Client: The target is phosphohistidine phosphatase SixA from Acidobacteriota.

Target sequence: MTIYFLRHAAAGKKTLNSRKDEKRPLDDEGILQTRYIGRMLAQLDVRIDHIISSPLKRATQTASMAANELAFETPIKVEDALRPEAKFEEFQAMLARYKKSEAIIVVGHNPSFAEFLSRSISESTGAAQIEFKKGAVAKVEMNGRTGTLHWLVTPRIARELQTDLKRSSRPKTSRK

Starting binder sequence: DDRLITYEEFADQFSRFRNPRIQDLDPRAVFERYRREPGGRLTLEEFGEAFLEEFFSDDDEALNAAFIRAYEELAR

Consultant: All the structures and binding outcomes here come from computation, not measurement.

Client: The first candidate carries D58S and E72G. What do those binder residues touch?

Consultant: D58, in a loop, forms salt bridges with target K14 and K134 and a backbone hydrogen bond to R7. E72, in helix 4, hydrogen-bonds to target S18. Predicted affinity is far lower, with no reliable binding pose. Lost polar contacts may be responsible, and glycine also tends to destabilize helices.

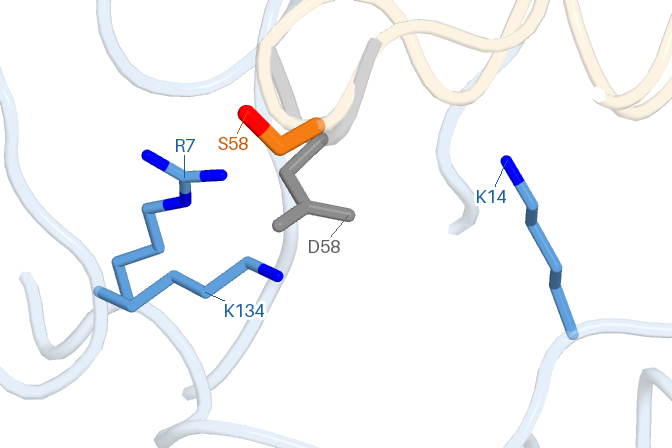
D58S with target R7, K14 and K134; close-ups show old side chains in gray, new ones in orange and target residues in blue. Throughout, dashed lines are the polar contacts of just the one model drawn; the text goes by what most predictions agree on, which may be fewer bonds.

Client: What about F67Y with Y71G?

Consultant: Both helix 4 rings rest against target L16. This candidate underperforms badly in silico and cannot be placed with confidence. Removing one ring and making the other more polar probably spoils the hydrophobic cover around that leucine.

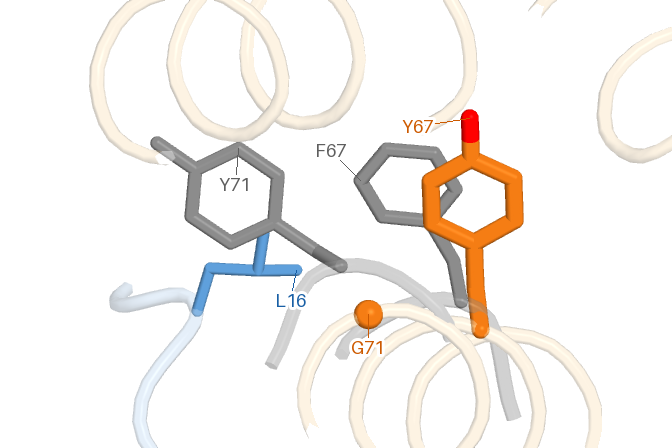
F67Y and Y71G with target L16.

Client: And F17H with E45R?

Consultant: Neither F17, in a loop, nor E45, in helix 3, keeps steady contact with the target. The pair is predicted to be strongly deleterious, leaving the pose uncertain. Contacts don't explain this; the binder's own fold may suffer.

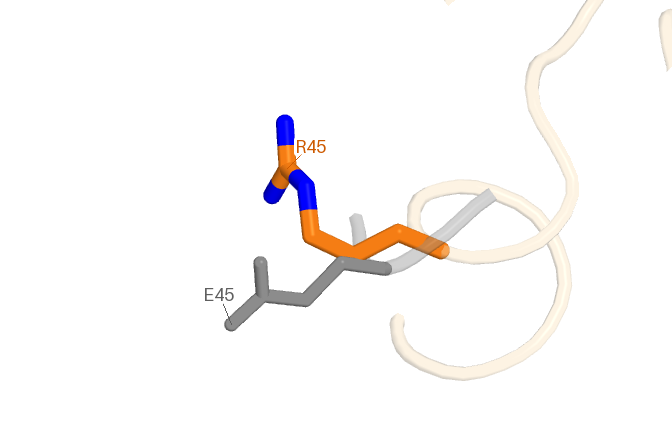
E45R, with no target residue near enough to draw.

Client: How do E61F and A62L fare?

Consultant: Both sit in helix 4. E61 forms a salt bridge with target R58, hydrogen-bonds to H8, H109 and the N110 backbone, and touches P84. A62 lies against target P84, E85 and P111. The replacements are expected to reduce affinity sharply, and no dependable pose emerges. A nonpolar ring seems a poor substitute for a carboxylate among histidines and arginine.

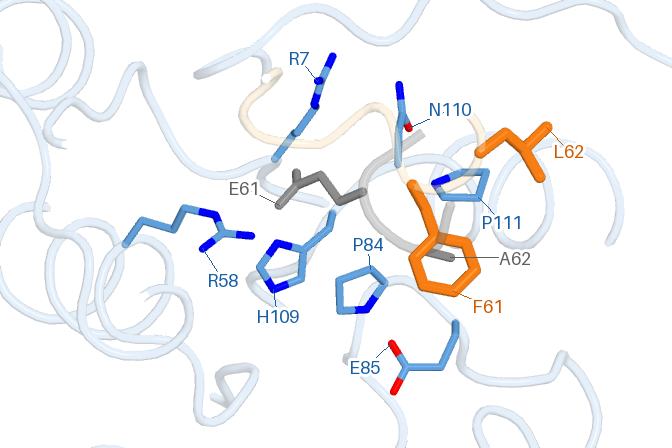
E61F and A62L with target R58, P84, E85, H109 and P111.

Client: Next is F56Q with I68V.

Consultant: Loop residue F56 touches target K14 and L16, while I68, in helix 4, meets target L16, N17, S18 and D21. Predicted affinity is lower. Q56 only grazes K14, and V68 no longer reaches D21. Binder F51 picks up L16, but binder L52 loses it and K14, suggesting looser packing overall.

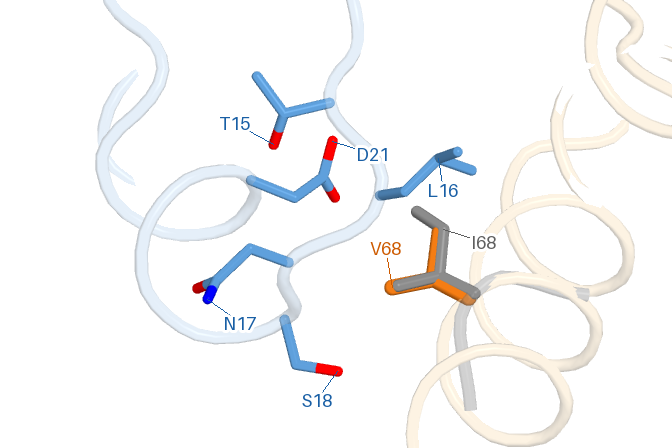
I68V with target L16, N17, S18 and D21.

Client: Suppose we make A62R and E72T.

Consultant: These replace the alanine beside target P84, E85 and P111 and the glutamate bonded to S18. The combination is predicted to be neutral, so the parent stays. R62 gains a salt bridge with target E115 and a hydrogen bond to the A86 backbone, while T72 loses touch. Binder D58 trades target K14 and K134 for R24. Gains and losses may cancel.

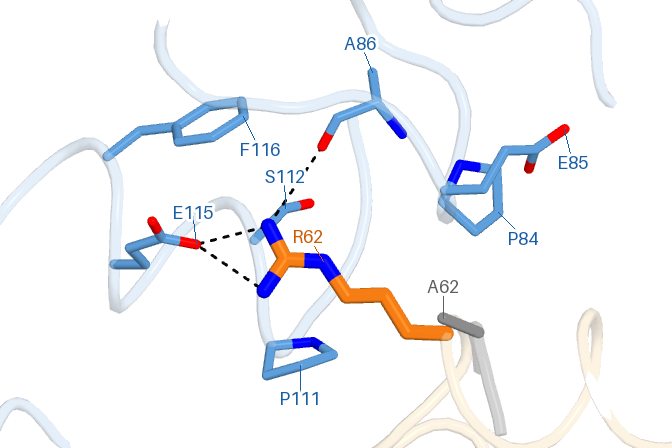
A62R with target A86, P111, S112 and E115.

Client: What happens with E61M and R69L?

Consultant: E61 bonds to target H8, R58 and H109; R69, on the same helix, has no lasting target contact. The candidate heavily underperforms the parent in silico, without a trustworthy pose. Methionine offers length but no charge, which is the likelier problem.

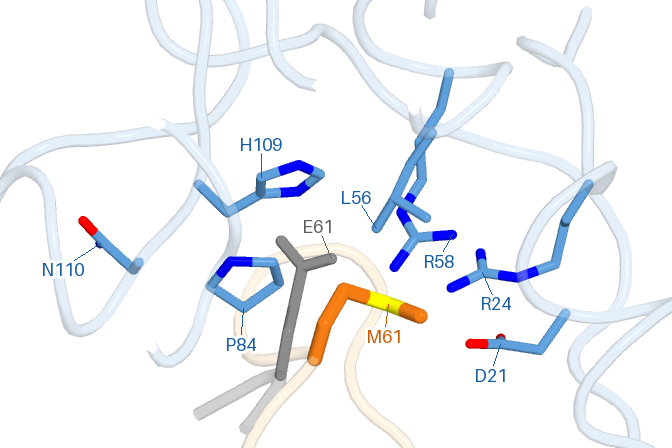
E61M, laid onto the parent's pose, with target R58, H109 and N110.

Client: And L52Q plus D60S?

Consultant: L52, in helix 3, nestles against target K14, T15 and L16, and loop residue D60 touches target P111. Predicted affinity is much lower, and the binder's placement is unresolved. Polar glutamine may suit the L16 patch poorly, though D60S could contribute too.

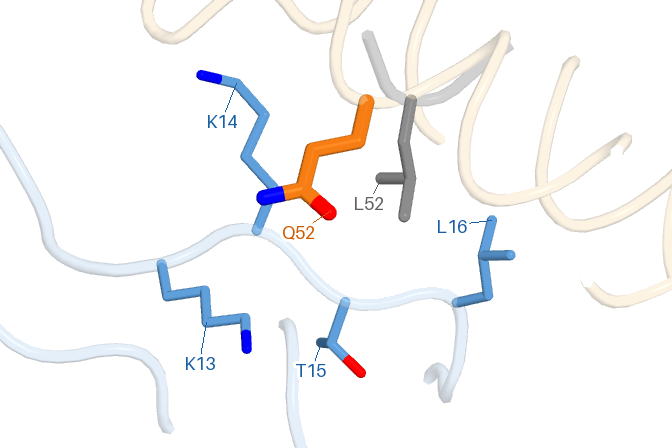
L52Q, laid onto the parent's pose, with target K14, T15 and L16.

Client: What do E61P and E72P do?

Consultant: They replace the glutamates that hold target H8, R58 and H109 at one site and S18 at another. The pair is predicted to be severely deleterious, with no credible pose. Proline lacks both the carboxylate and the backbone NH, so it probably breaks those bonds and may distort helix 4.

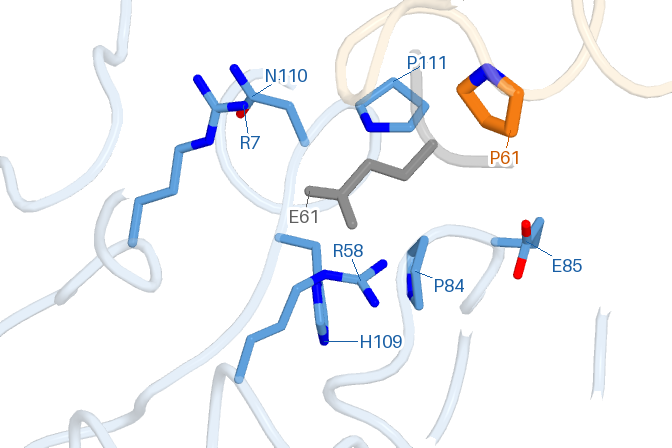
E61P with target R58, H109 and N110.

Client: How about D59Q with A62F?

Consultant: D59, in the loop, forms a salt bridge with target R7, and A62 adjoins target P84, E85 and P111. These replacements are expected to reduce affinity. Q59 gives up R7 for a hydrogen bond to target N110, and F62 loses P84. Either the missing charge or the rigid ring's fit could account for it.

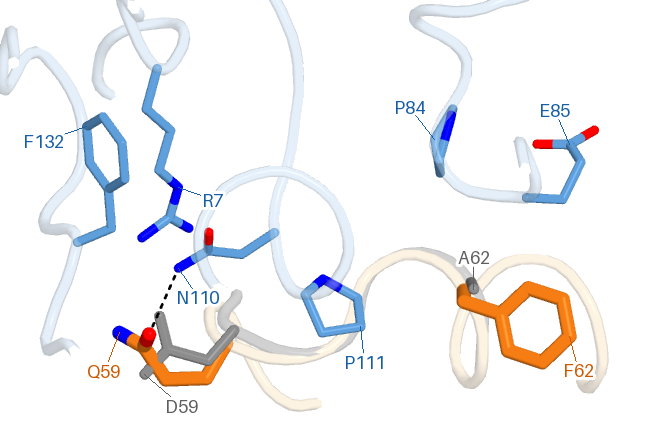
A62F and D59Q with target R7, P84, E85, N110 and P111.

Client: Now take P38A and N64T.

Consultant: Neither P38, in helix 2, nor N64, in helix 4, contacts the target consistently. This candidate outperforms in silico and becomes the parent. T64 just brushes target K14, while binder F56 and F67 lose close packing with K14 and L16, respectively. Contacts don't account for the gain; perhaps the binder's helices are more stable.

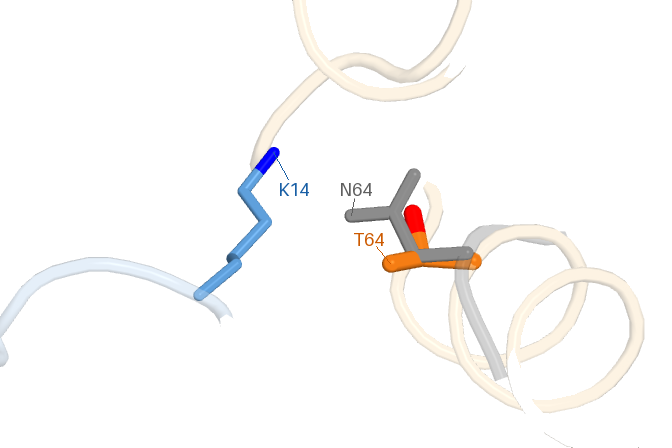
N64T with target K14.

Client: What follows from E46Q and A65I?

Consultant: E46, in helix 3, and A65, in helix 4, both lack steady target contacts. Predicted affinity is higher, so both are carried into the new parent. I65 reaches target P84, while Q46 stays clear of the target. Extra hydrophobic contact with the proline ring is a plausible cause, though neither replacement is tested alone.

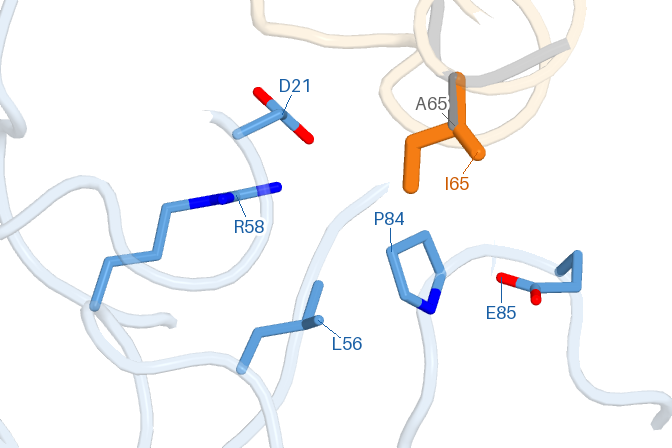
A65I with target P84 and its neighbors.

Client: What about F56Q with E61S?

Consultant: In this parent, F56 makes a backbone hydrogen bond to target K14, and E61 keeps its bonds to H8, R58 and H109. The pair is expected to reduce affinity greatly, and the pose becomes unreliable. The earlier F56Q candidate kept a pose, which points toward serine, short and uncharged, as the larger problem.

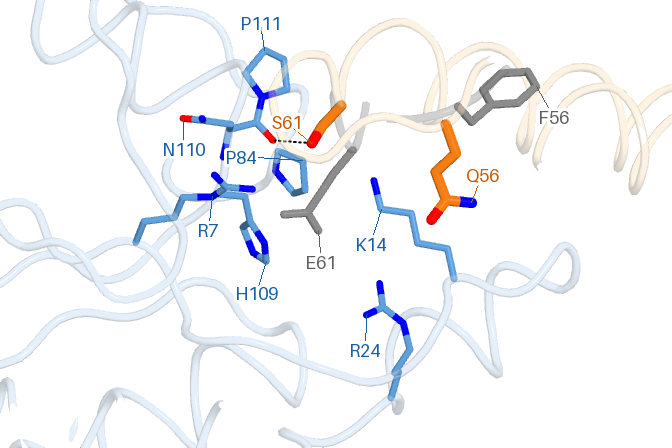
E61S and F56Q with target K14, H109 and N110.

Client: And E45Q with L52W?

Consultant: E45 skims target L16, and L52 lies against target K14 and L16. The candidate underperforms by a wide margin in silico. W52 keeps both partners and binder F67 regains L16, but Q45 loses contact and binder F56 exchanges its backbone bond to K14 for packing. Tryptophan's bulk may shift the loop, though the contacts only partly explain so large a drop.

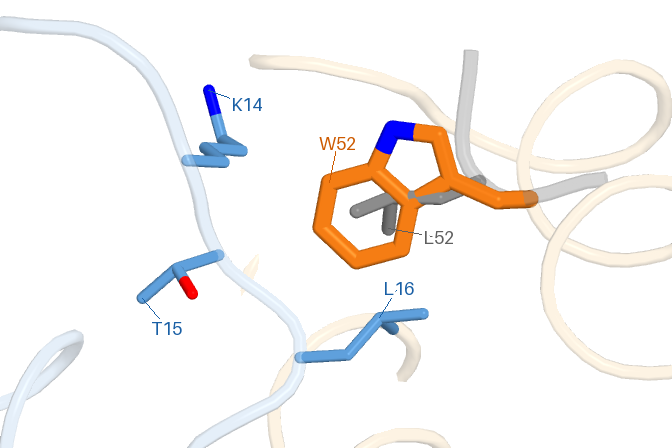
L52W with target K14, T15 and L16.

Client: How does E45R do alongside F67L?

Consultant: Both old residues touch target L16 only lightly. The combination is predicted to be deleterious. R45 still grazes L16, whereas L67 falls away. Such faint contacts explain little; the charge reversal or the lost ring may unsettle the binder itself.

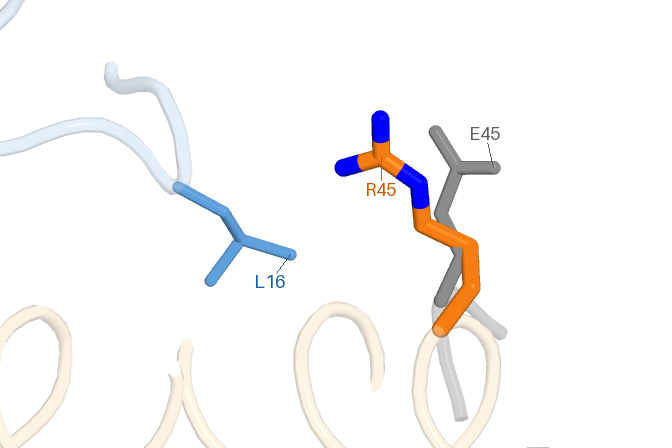
E45R with target L16.

Client: Consider D58N and I68A.

Consultant: D58 pairs with target K14 and K134 and bonds through its backbone to R7; I68 spans target L16, N17, S18 and D21. Predicted affinity is substantially lower. N58 keeps the backbone bond but no salt bridge, A68 touches only L16, and binder E72 loses packing against N17 and S18. Both charge and bulk probably matter.

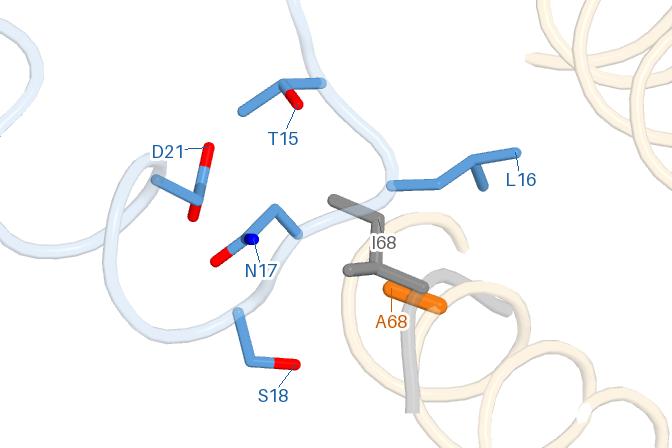
I68A with target L16, N17, S18 and D21.

Client: What of E49M and A62V?

Consultant: E49, in helix 3, has marginal contact with target L16, and A62 meets target P84, E85 and P111. Predicted affinity is essentially unchanged, and the parent is retained. M49 settles against L16, but V62 keeps only P84. Binder F56 loses its bond to K14, and D58 switches from the target lysines to R24. The added packing may merely offset the losses.

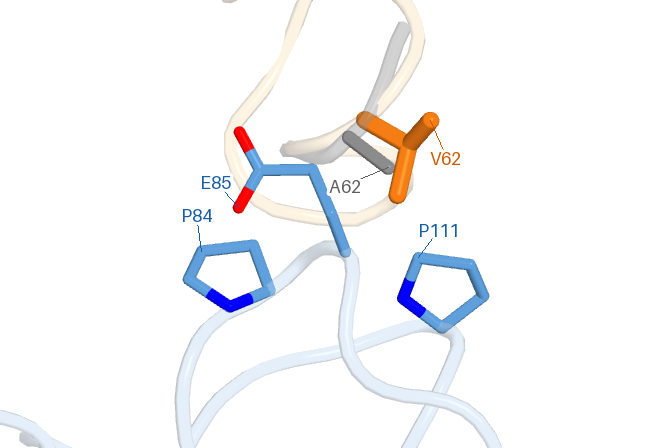
A62V with target P84, E85 and P111.

Client: And D58Q with E61N?

Consultant: These replace the acids paired with target K14 and K134, and with target R58, respectively. The effect is predicted to be strongly deleterious, with no convincing pose. Amides can hydrogen-bond but cannot form salt bridges, so polarity alone seems insufficient here.

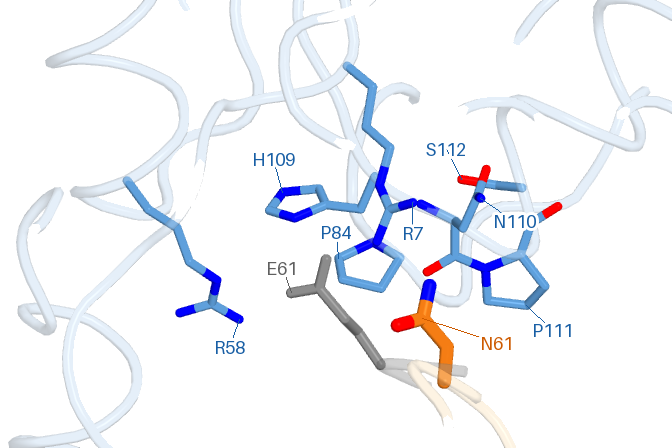
E61N, laid onto the parent's pose, with target R58, H109 and N110.

Client: Which design is best overall?

Consultant: The one combining P38A, E46Q, N64T and A65I. Its predicted affinity is far higher than the starting design's, and its interface is modelled with confidence.

Final binder sequence: DDRLITYEEFADQFSRFRNPRIQDLDPRAVFERYRREAGGRLTLEQFGEAFLEEFFSDDDEALTIAFIRAYEELAR

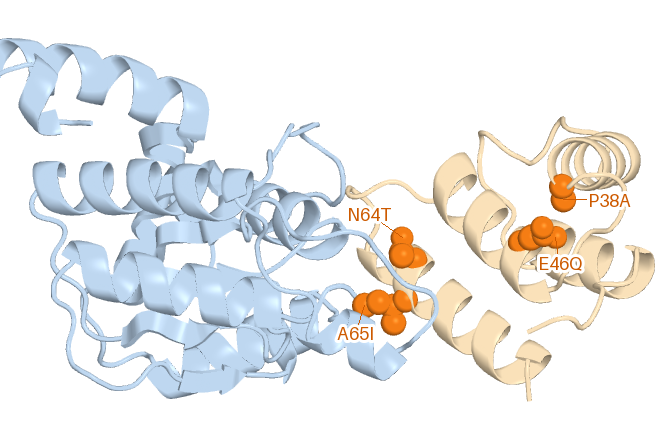
The final complex, with the target pale blue, the binder pale orange and side chains that differ from the start as orange spheres.

Client: So what does this target want from a binder?

Consultant: The predictions favor acidic side chains facing its basic residues. Binder E61 meets target H8, R58 and H109, and every candidate replacing it fares far worse, although each carries a second replacement. Binder D59 pairs with target R7, and D58 with K14 and K134, apparently with R24 as an alternative.

They also favor hydrophobic cover for target L16 from binder L52, I68 and Y71, with F56 and F67 retained nearby, and isoleucine at binder position 65 against target P84. Position 62 appears to accept alanine, valine or arginine, and E72's bonds to target S18 may be negotiable.

The predictions argue against neutralizing the acids at binder positions 58, 59 and 61, shrinking I68, making L52 polar or much bulkier, and putting glycine or proline into helix 4.